An exposed β-strand edge poses a double problem for a binder: its backbone needs hydrogen-bonding partners, while the side chains around it, some oily and some charged, each need suitable company. Such an edge was the site here, on a fragment of Escherichia coli β-D-glucuronidase.

Target sequence: MVTHVAQDCNHASVDWQVVANGDVSVELRDADQQVVATGQGTSGTLQVVNPHLWQPGEGYLYELCVTAKSQTECDIYPLRVGIRVSGSEGRNSS

Starting minibinder, 68 residues: PIIITLRQPGDFANMDDRTRAEYRRLAEANRDAILRLARERGMRIRSVDVSLRQSKNSIEEIMIIRNR

In silico complex, binder last:
């Protein structure tokens, strides 16, 4: 019996939206502090190819740094993000 | 206020209790990290609130940072 994978590729999307004064940008880093995705503006989607997946107890965490820059301030908000990819695990097929 | 919404598409409606608790812990850790950073840098942050929304279409973390 042959089954096939419903998902054609291994990547995940992280949608972001920020309401803030000034210019907004985002930077996603992996656990080794390597930049894997960046974005500019108040909203967008980050694509991560072959993501390290988060699991309960031993989750892999990315760090998303949200920067809001105005004429007088530059604030950086580091957020930890765990990635789960729907469809990459699929539903049970037997 | 500054509002940061992070959304991952996918079916999260039937997330098990352990996974849901871990997402909540992460969201609360992010809230606490922002508050700690604000104290360290002397930022005028009055409060930080976080909420999670899970559905058949996505999971969202919504962080509201009030600085006055």
């Amino acid at each position: 019996m042959v089954t096939h994978v419903a998902q054609d590729c291994n990547h995940a999307s992280v949608d972001w939206q920020v309401v803030a004064n000034g210019d907004v940008s985002v930077e996603l880093r992996d656990a080794d502090q390597q930049v894997v995705a960046t974005g500019q503006g108040t909203s967008g989607t980050l694509q991560v190819v072959n993501p390290h997946l988060w699991q309960p107890g031993e989750g892999y965490l990315y760090e998303l740094c949200v920067t809001a820059k105005s004429q007088t301030e530059c604030d950086i908000y580091p957020l930890r993000v765990g990635i789960r990819v729907s469809g990459s695990e699929g539903r049970n097929s037997s | 206020p500054i509002i940061i919404t992070l959304r991952q598409p996918g079916d999260f409606a039937n997330m098990d209790d352990r996974t849901r608790a871990e997402y909540r812990r992460l969201a609360e850790a992010n809230r606490d990290a922002i508050l700690r950073l604000a104290r360290e840098r002397g930022m005028r942050i009055r409060s930080v609130d976080v909420s999670l929304r899970q559905s058949k279409n996505s999971i969202e973390e919504i962080m509201i940072i009030r600085n006055r």

All structures were predicted, and the effect of each substitution was judged from those predictions, not measured. At the start, the binder's first strand paired with target Asp15, Gln17 and Val19, while its helix lay across target Trp54, Pro56, Leu61 and Leu79. Each trial altered the best binder so far, called the reference.

Trial 1 combined Asp16→Ser, Met43→Arg and Asn67→His, and the modelled interface improved. Met43 had rested against target Asp75 and Tyr77, whereas arginine formed salt bridges with Glu73 and Asp75. His67 added a hydrogen bond to target Tyr77, and position 16 made no lasting contact in either form. Charge pairing plausibly helped, though no substitution was tested alone. All three entered the reference.

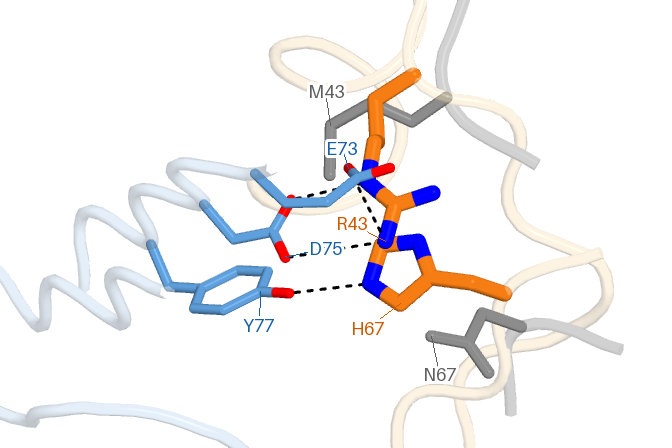
Met43→Arg and Asn67→His beside target Glu73, Asp75 and Tyr77, with old side chains gray, new ones orange and target residues blue. Only one of the repeated predictions is pictured each time, with dashes for its possible hydrogen bonds; the text goes by what most predictions agree on, which may be fewer bonds.

In trial 2, Pro1→Val, Ile3→Leu and Leu6→Gly made the modelled interface deteriorate sharply. Positions 1 and 3 met target Val19 much as before. Leu6, however, had nestled against target Trp16 and Leu64, and glycine merely grazed Asp15. The loss of that hydrophobic packing was the likeliest cause.

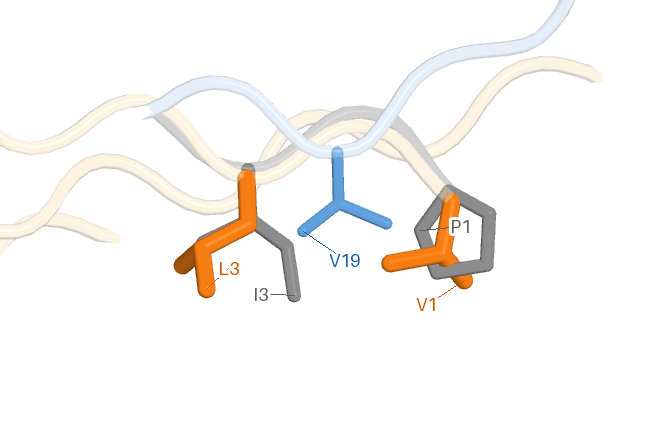
Ile3→Leu and Pro1→Val beside target Val19.

With Pro1→Lys, Gln8→Ala and Ile65→Tyr in trial 3, the modelled interface deteriorated. Gln8 had hydrogen-bonded to the backbone of target Gly82 and Arg84; alanine, lacking the side-chain amide, lay against target Thr3 instead. Binder Tyr23 also left target Trp54 and Arg84. Positions 1 and 65 kept their partners, so suspicion fell mainly on position 8.

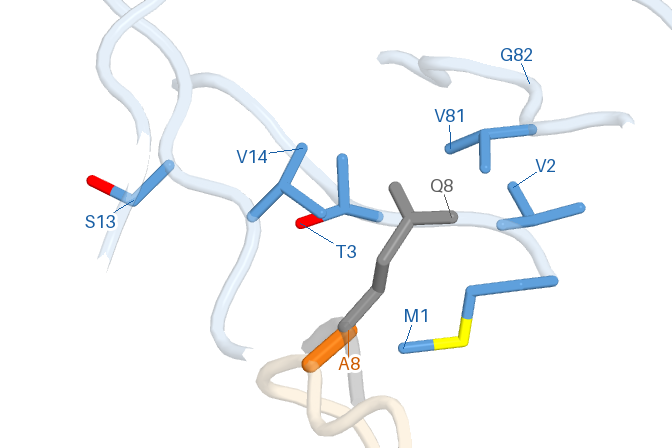
Gln8→Ala among target residues including Thr3, Val14 and Gly82.

Trial 4 introduced Ile3→Asp and Gln8→Asp, and the modelled interface deteriorated greatly. Asp3 preserved the contacts with target Val19, but Asp8 only brushed target Gly82 and Arg84, and binder Leu6 lost target Leu64. Aspartate is shorter than glutamine and its charged side chain cannot donate hydrogen bonds. It is also a poor strand former, so either substitution could have contributed.

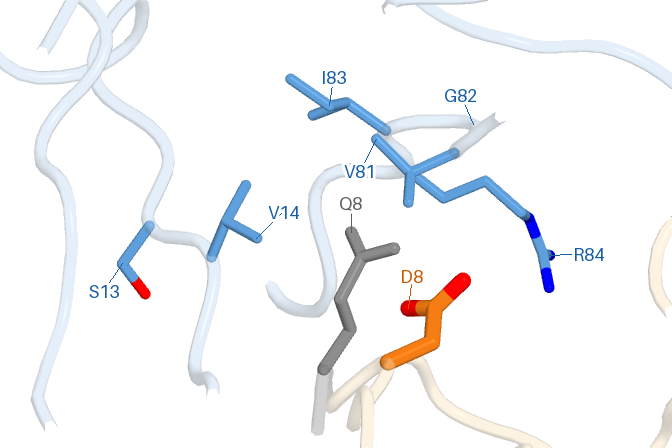
Gln8→Asp near target Val14, Gly82 and Arg84.

Phe12→Ile and Ser55→Ala, in trial 5, improved the modelled interface. Although Phe12 had touched target Arg84 in the starting design, neither loop position held a stable contact in the reference or the variant, so the contacts did not explain the gain. Both substitutions were carried forward.

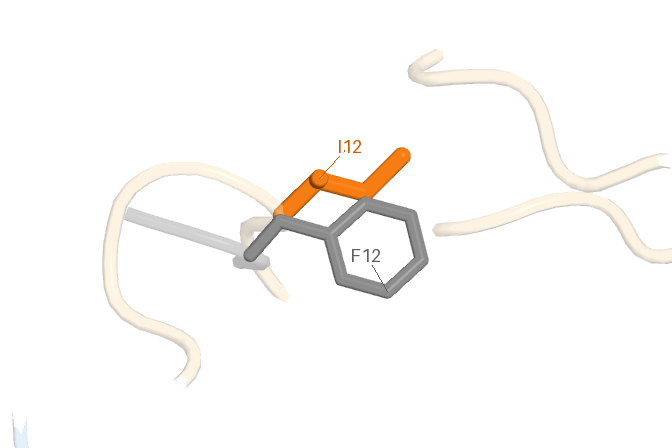
Phe12→Ile, with no target residue near enough to be drawn.

After Met15→Thr and Arg41→Ser in trial 6, the modelled interface deteriorated. In the reference, Arg41 reached from the helix to hydrogen-bond with the backbone of target Cys74 and lie against Ile76. Serine did neither, presumably being too short, and binder Leu37 also lost Ile76. Thr15 offered only a glancing contact with target Arg84.

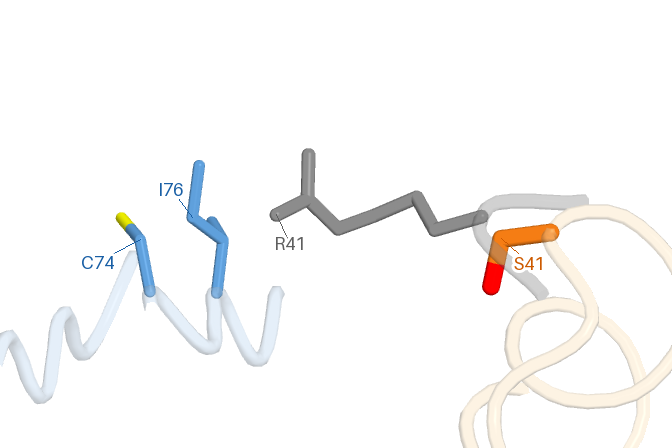
Arg41→Ser beside target Cys74 and Ile76.

Trial 7 paired Thr19→Glu with Arg43→Asn, and the modelled interface deteriorated. Position 19 still leaned on target Pro56, but the short, neutral asparagine gave up the salt bridges to target Glu73 and Asp75. Binder Leu37 and Arg41 also stopped packing against target Ile76. This suggested that the acidic patch favored a long, positive side chain.

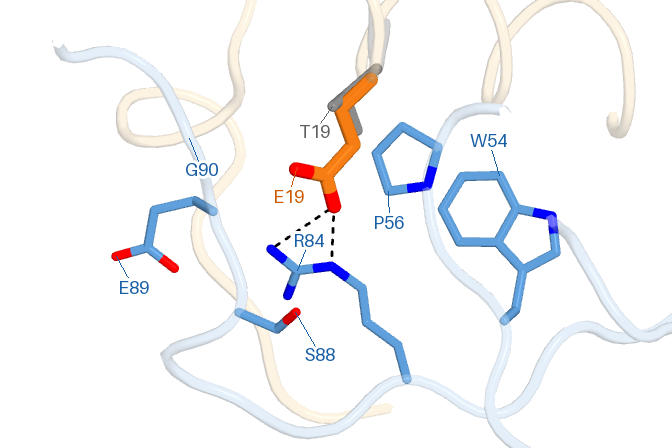
Thr19→Glu near target Trp54, Pro56 and Arg84.

Arg7→Lys, Gln8→Leu and Met63→Gly came together in trial 8, where the modelled interface deteriorated. Lys7 maintained the backbone pairing with target Asp15. Leu8 lost glutamine's hydrogen bonds to target Gly82 and Arg84 and its contact with Val14, while Gly63 had no side chain to replace methionine against target Leu79. The polar loss, the hydrophobic loss or both could have been responsible.

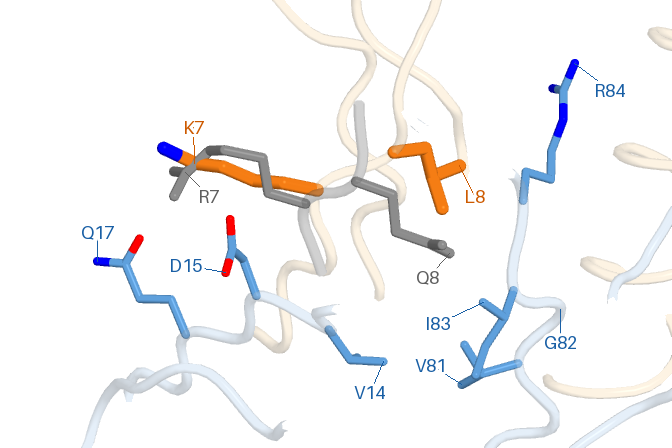
Gln8→Leu and Arg7→Lys near target Val14, Asp15, Gly82 and Arg84.

In trial 9, Tyr23→Trp and Asn30→Phe caused the modelled interface to deteriorate. Tyr23 had touched target Trp54 and hydrogen-bonded to Arg84, but tryptophan found no lasting partner. Phe30 stayed against target Leu79 yet could not reproduce asparagine's hydrogen bond to the Arg80 backbone. On this helix face, added aromatic bulk apparently did not make up for well-placed polar groups.

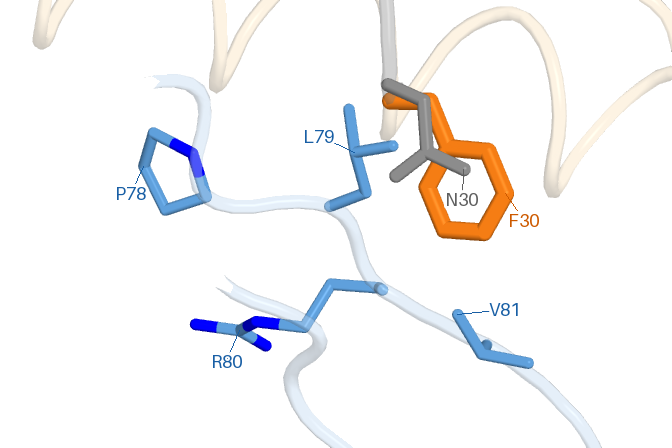
Asn30→Phe beside target Pro78, Leu79, Arg80 and Val81.

Trial 10 brought Ile3→Thr, Thr5→Arg and Asp49→Ser, and the modelled interface deteriorated. The strand pairing survived, and Arg5 even gained packing against target Gln17, but the smaller, more polar Thr3 lost its packing against target Val19. Binder Gln8 also lost target Val14, while position 49 stayed out of contact. Reduced hydrophobic contact at position 3 was one possible explanation.

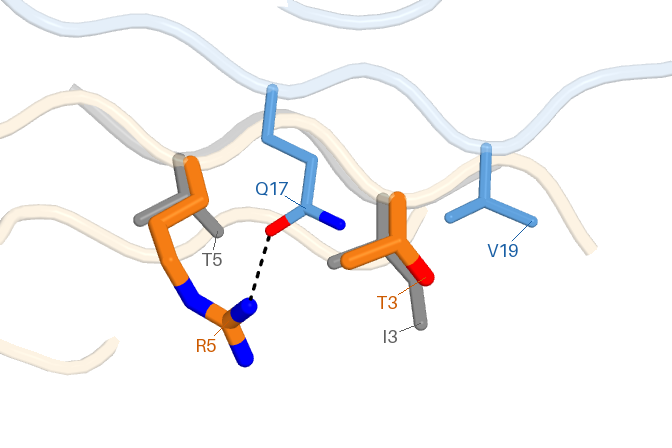
Ile3→Thr and Thr5→Arg opposite target Gln17 and Val19.

With Leu6→Ala and Ser16→Lys in trial 11, the modelled interface deteriorated steeply. Alanine's methyl group did not reach target Trp16 and Leu64, and binder Gln8 lost its hydrogen bond to target Arg84. Position 16 again had no stable partner. Together with the glycine variant, this pointed to a need for a substantial hydrophobic side chain at position 6.

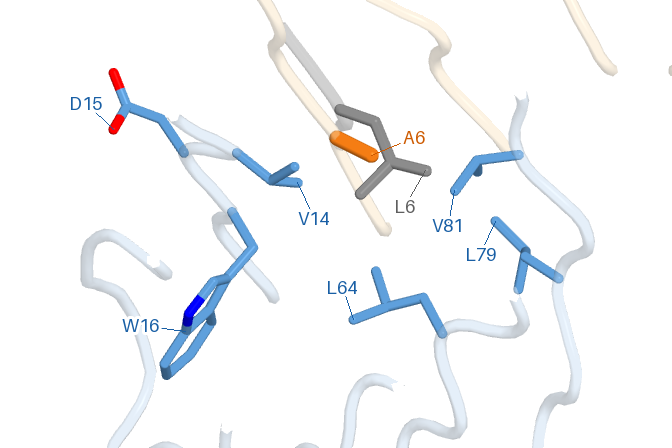
Leu6→Ala among target residues including Trp16, Leu64 and Leu79.

Ile3→Arg, Arg7→His and Ile65→Tyr made up trial 12, in which the modelled interface deteriorated severely. All three positions retained their partners, and His7 added contacts with target Thr3 and Asp15. Nearby, however, binder Leu6 exchanged target Leu64 for Val81, and binder Gln8 lost target Val14 and Arg84. The strand may have settled differently, but no single substitution could be blamed.

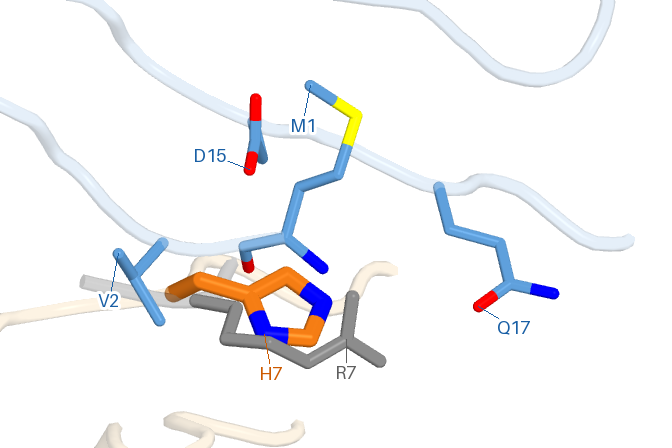
Arg7→His near target Met1, Val2, Asp15 and Gln17.

Trial 13 tested Met15→Tyr and Arg41→Tyr; the modelled interface deteriorated. Tyr15 gained packing and a hydrogen bond with target Arg84, but Tyr41 lost target Cys74 and Ile76, and binder Leu37 again parted from Ile76. Since neither serine nor tyrosine preserved these contacts, arginine's flexible reach and hydrogen-bonding tip seemed to matter more than size alone.

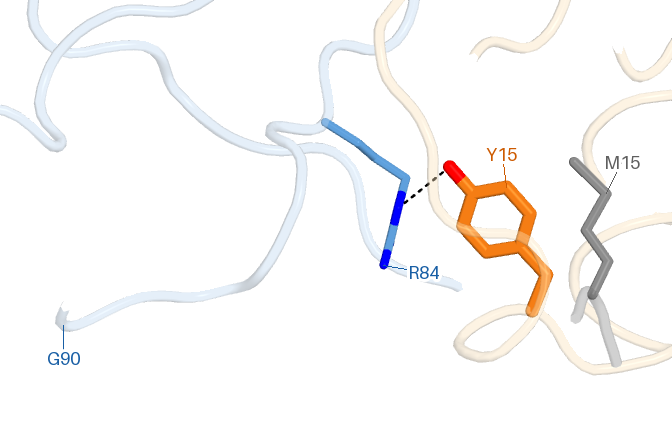
Met15→Tyr beside target Arg84 and Gly90.

Under Arg7→Leu, Asn14→Leu and Ile34→Leu in trial 14, the modelled interface deteriorated sharply. Leu7 kept the backbone bond to target Asp15 and lay against Asp15 and Gln17, Leu14 skimmed target Ser93, and Leu34 still met target Tyr77 and Leu79. These contacts did not account for so large a decline. The cause may have been indirect, since binder Gln8 lost target Val14 and Arg84, and binder Leu37 lost target Ile76.

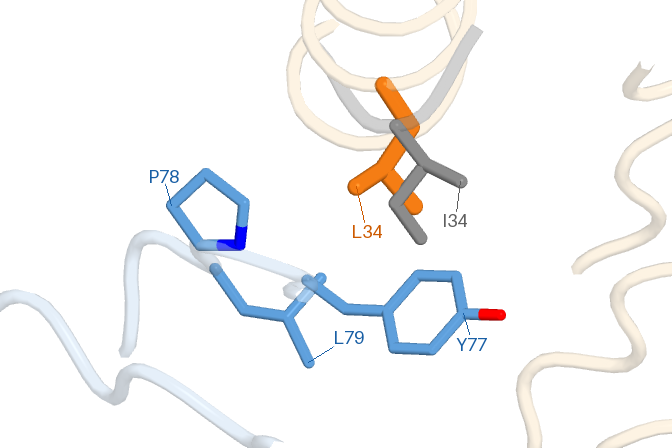
Ile34→Leu beside target Tyr77, Pro78 and Leu79.

Trial 15 combined Ile2→Arg with Thr5→Ile, and the modelled interface improved. Arg2 kept isoleucine's packing against target Ala20 and Tyr77, adding hydrogen bonds to Asn21 and Tyr77 and salt bridges to Glu73 and Asp75. Arginine can play both roles because its charge sits at the end of a hydrocarbon stem. Ile5 retained the backbone bond to target Gln17 and now packed against it, while binder Arg7 gained a hydrogen bond to the same residue. Either substitution may have helped, and both entered the reference.

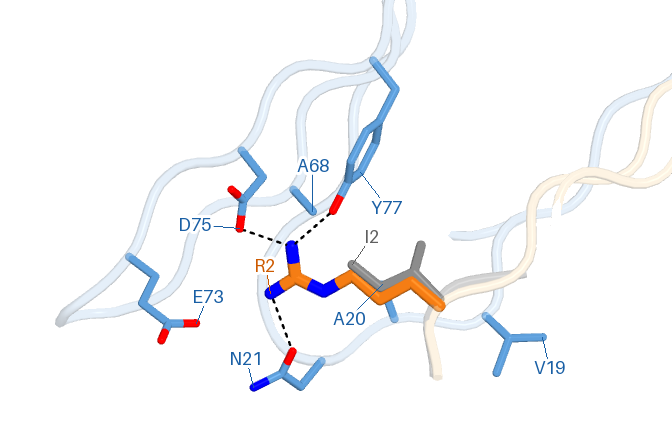
Ile2→Arg among target Ala20, Asn21, Glu73, Asp75 and Tyr77.

In trial 16, Arg43→Leu and His67→Pro made the modelled interface deteriorate greatly. Leucine lost the salt bridges to target Glu73 and Asp75, proline lost the hydrogen bond to target Tyr77, and binder Leu37 and Arg41 came away from target Ile76. Binder Arg2 apparently could not compensate, despite facing the same acidic patch.

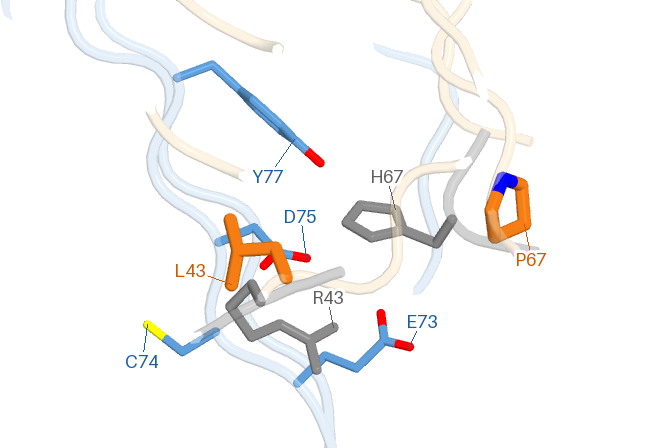
Arg43→Leu and His67→Pro near target Glu73, Cys74, Asp75 and Tyr77.

The best design overall came from trial 15, with a modelled interface greatly improved over the start. It carried Ile2→Arg, Thr5→Ile, Phe12→Ile, Asp16→Ser, Met43→Arg, Ser55→Ala and Asn67→His.

Final sequence: PRIIILRQPGDIANMSDRTRAEYRRLAEANRDAILRLARERGRRIRSVDVSLRQAKNSIEEIMIIRHR

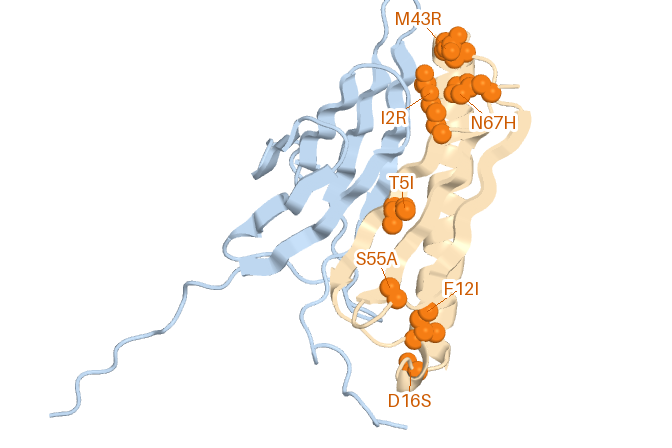
The final complex, with the target pale blue, the binder pale orange and side chains that differ from the start as orange spheres.

The predictions favored a binder strand paired through positions 3, 5 and 7 with target Val19, Gln17 and Asp15, bearing isoleucine at 3 and 5 and arginine at 7. On that strand, they favored a leucine-sized hydrophobic group at 6 against target Trp16 and Leu64, and glutamine's amide at 8 for the backbone of target Gly82 and Arg84. Binder Ile4, never varied, joined Ile34, Met63 and Ile65 in covering the hydrophobic surface around target Tyr77 and Leu79.

Around this core, the favored designs answered target Glu73 and Asp75 with arginines at 2 and 43, and offered target Tyr77 a hydrogen bond from binder His67. The helix fared best with Tyr23, Asn30 and Arg41, side chains able both to pack and to hydrogen-bond. Because substitutions always came in groups, these preferences remained inferences. The changes to avoid, as modelled, were shrinking position 6, replacing the amide at 8, removing arginine from 41 or 43, and introducing new aromatic side chains on the contacting face of the helix.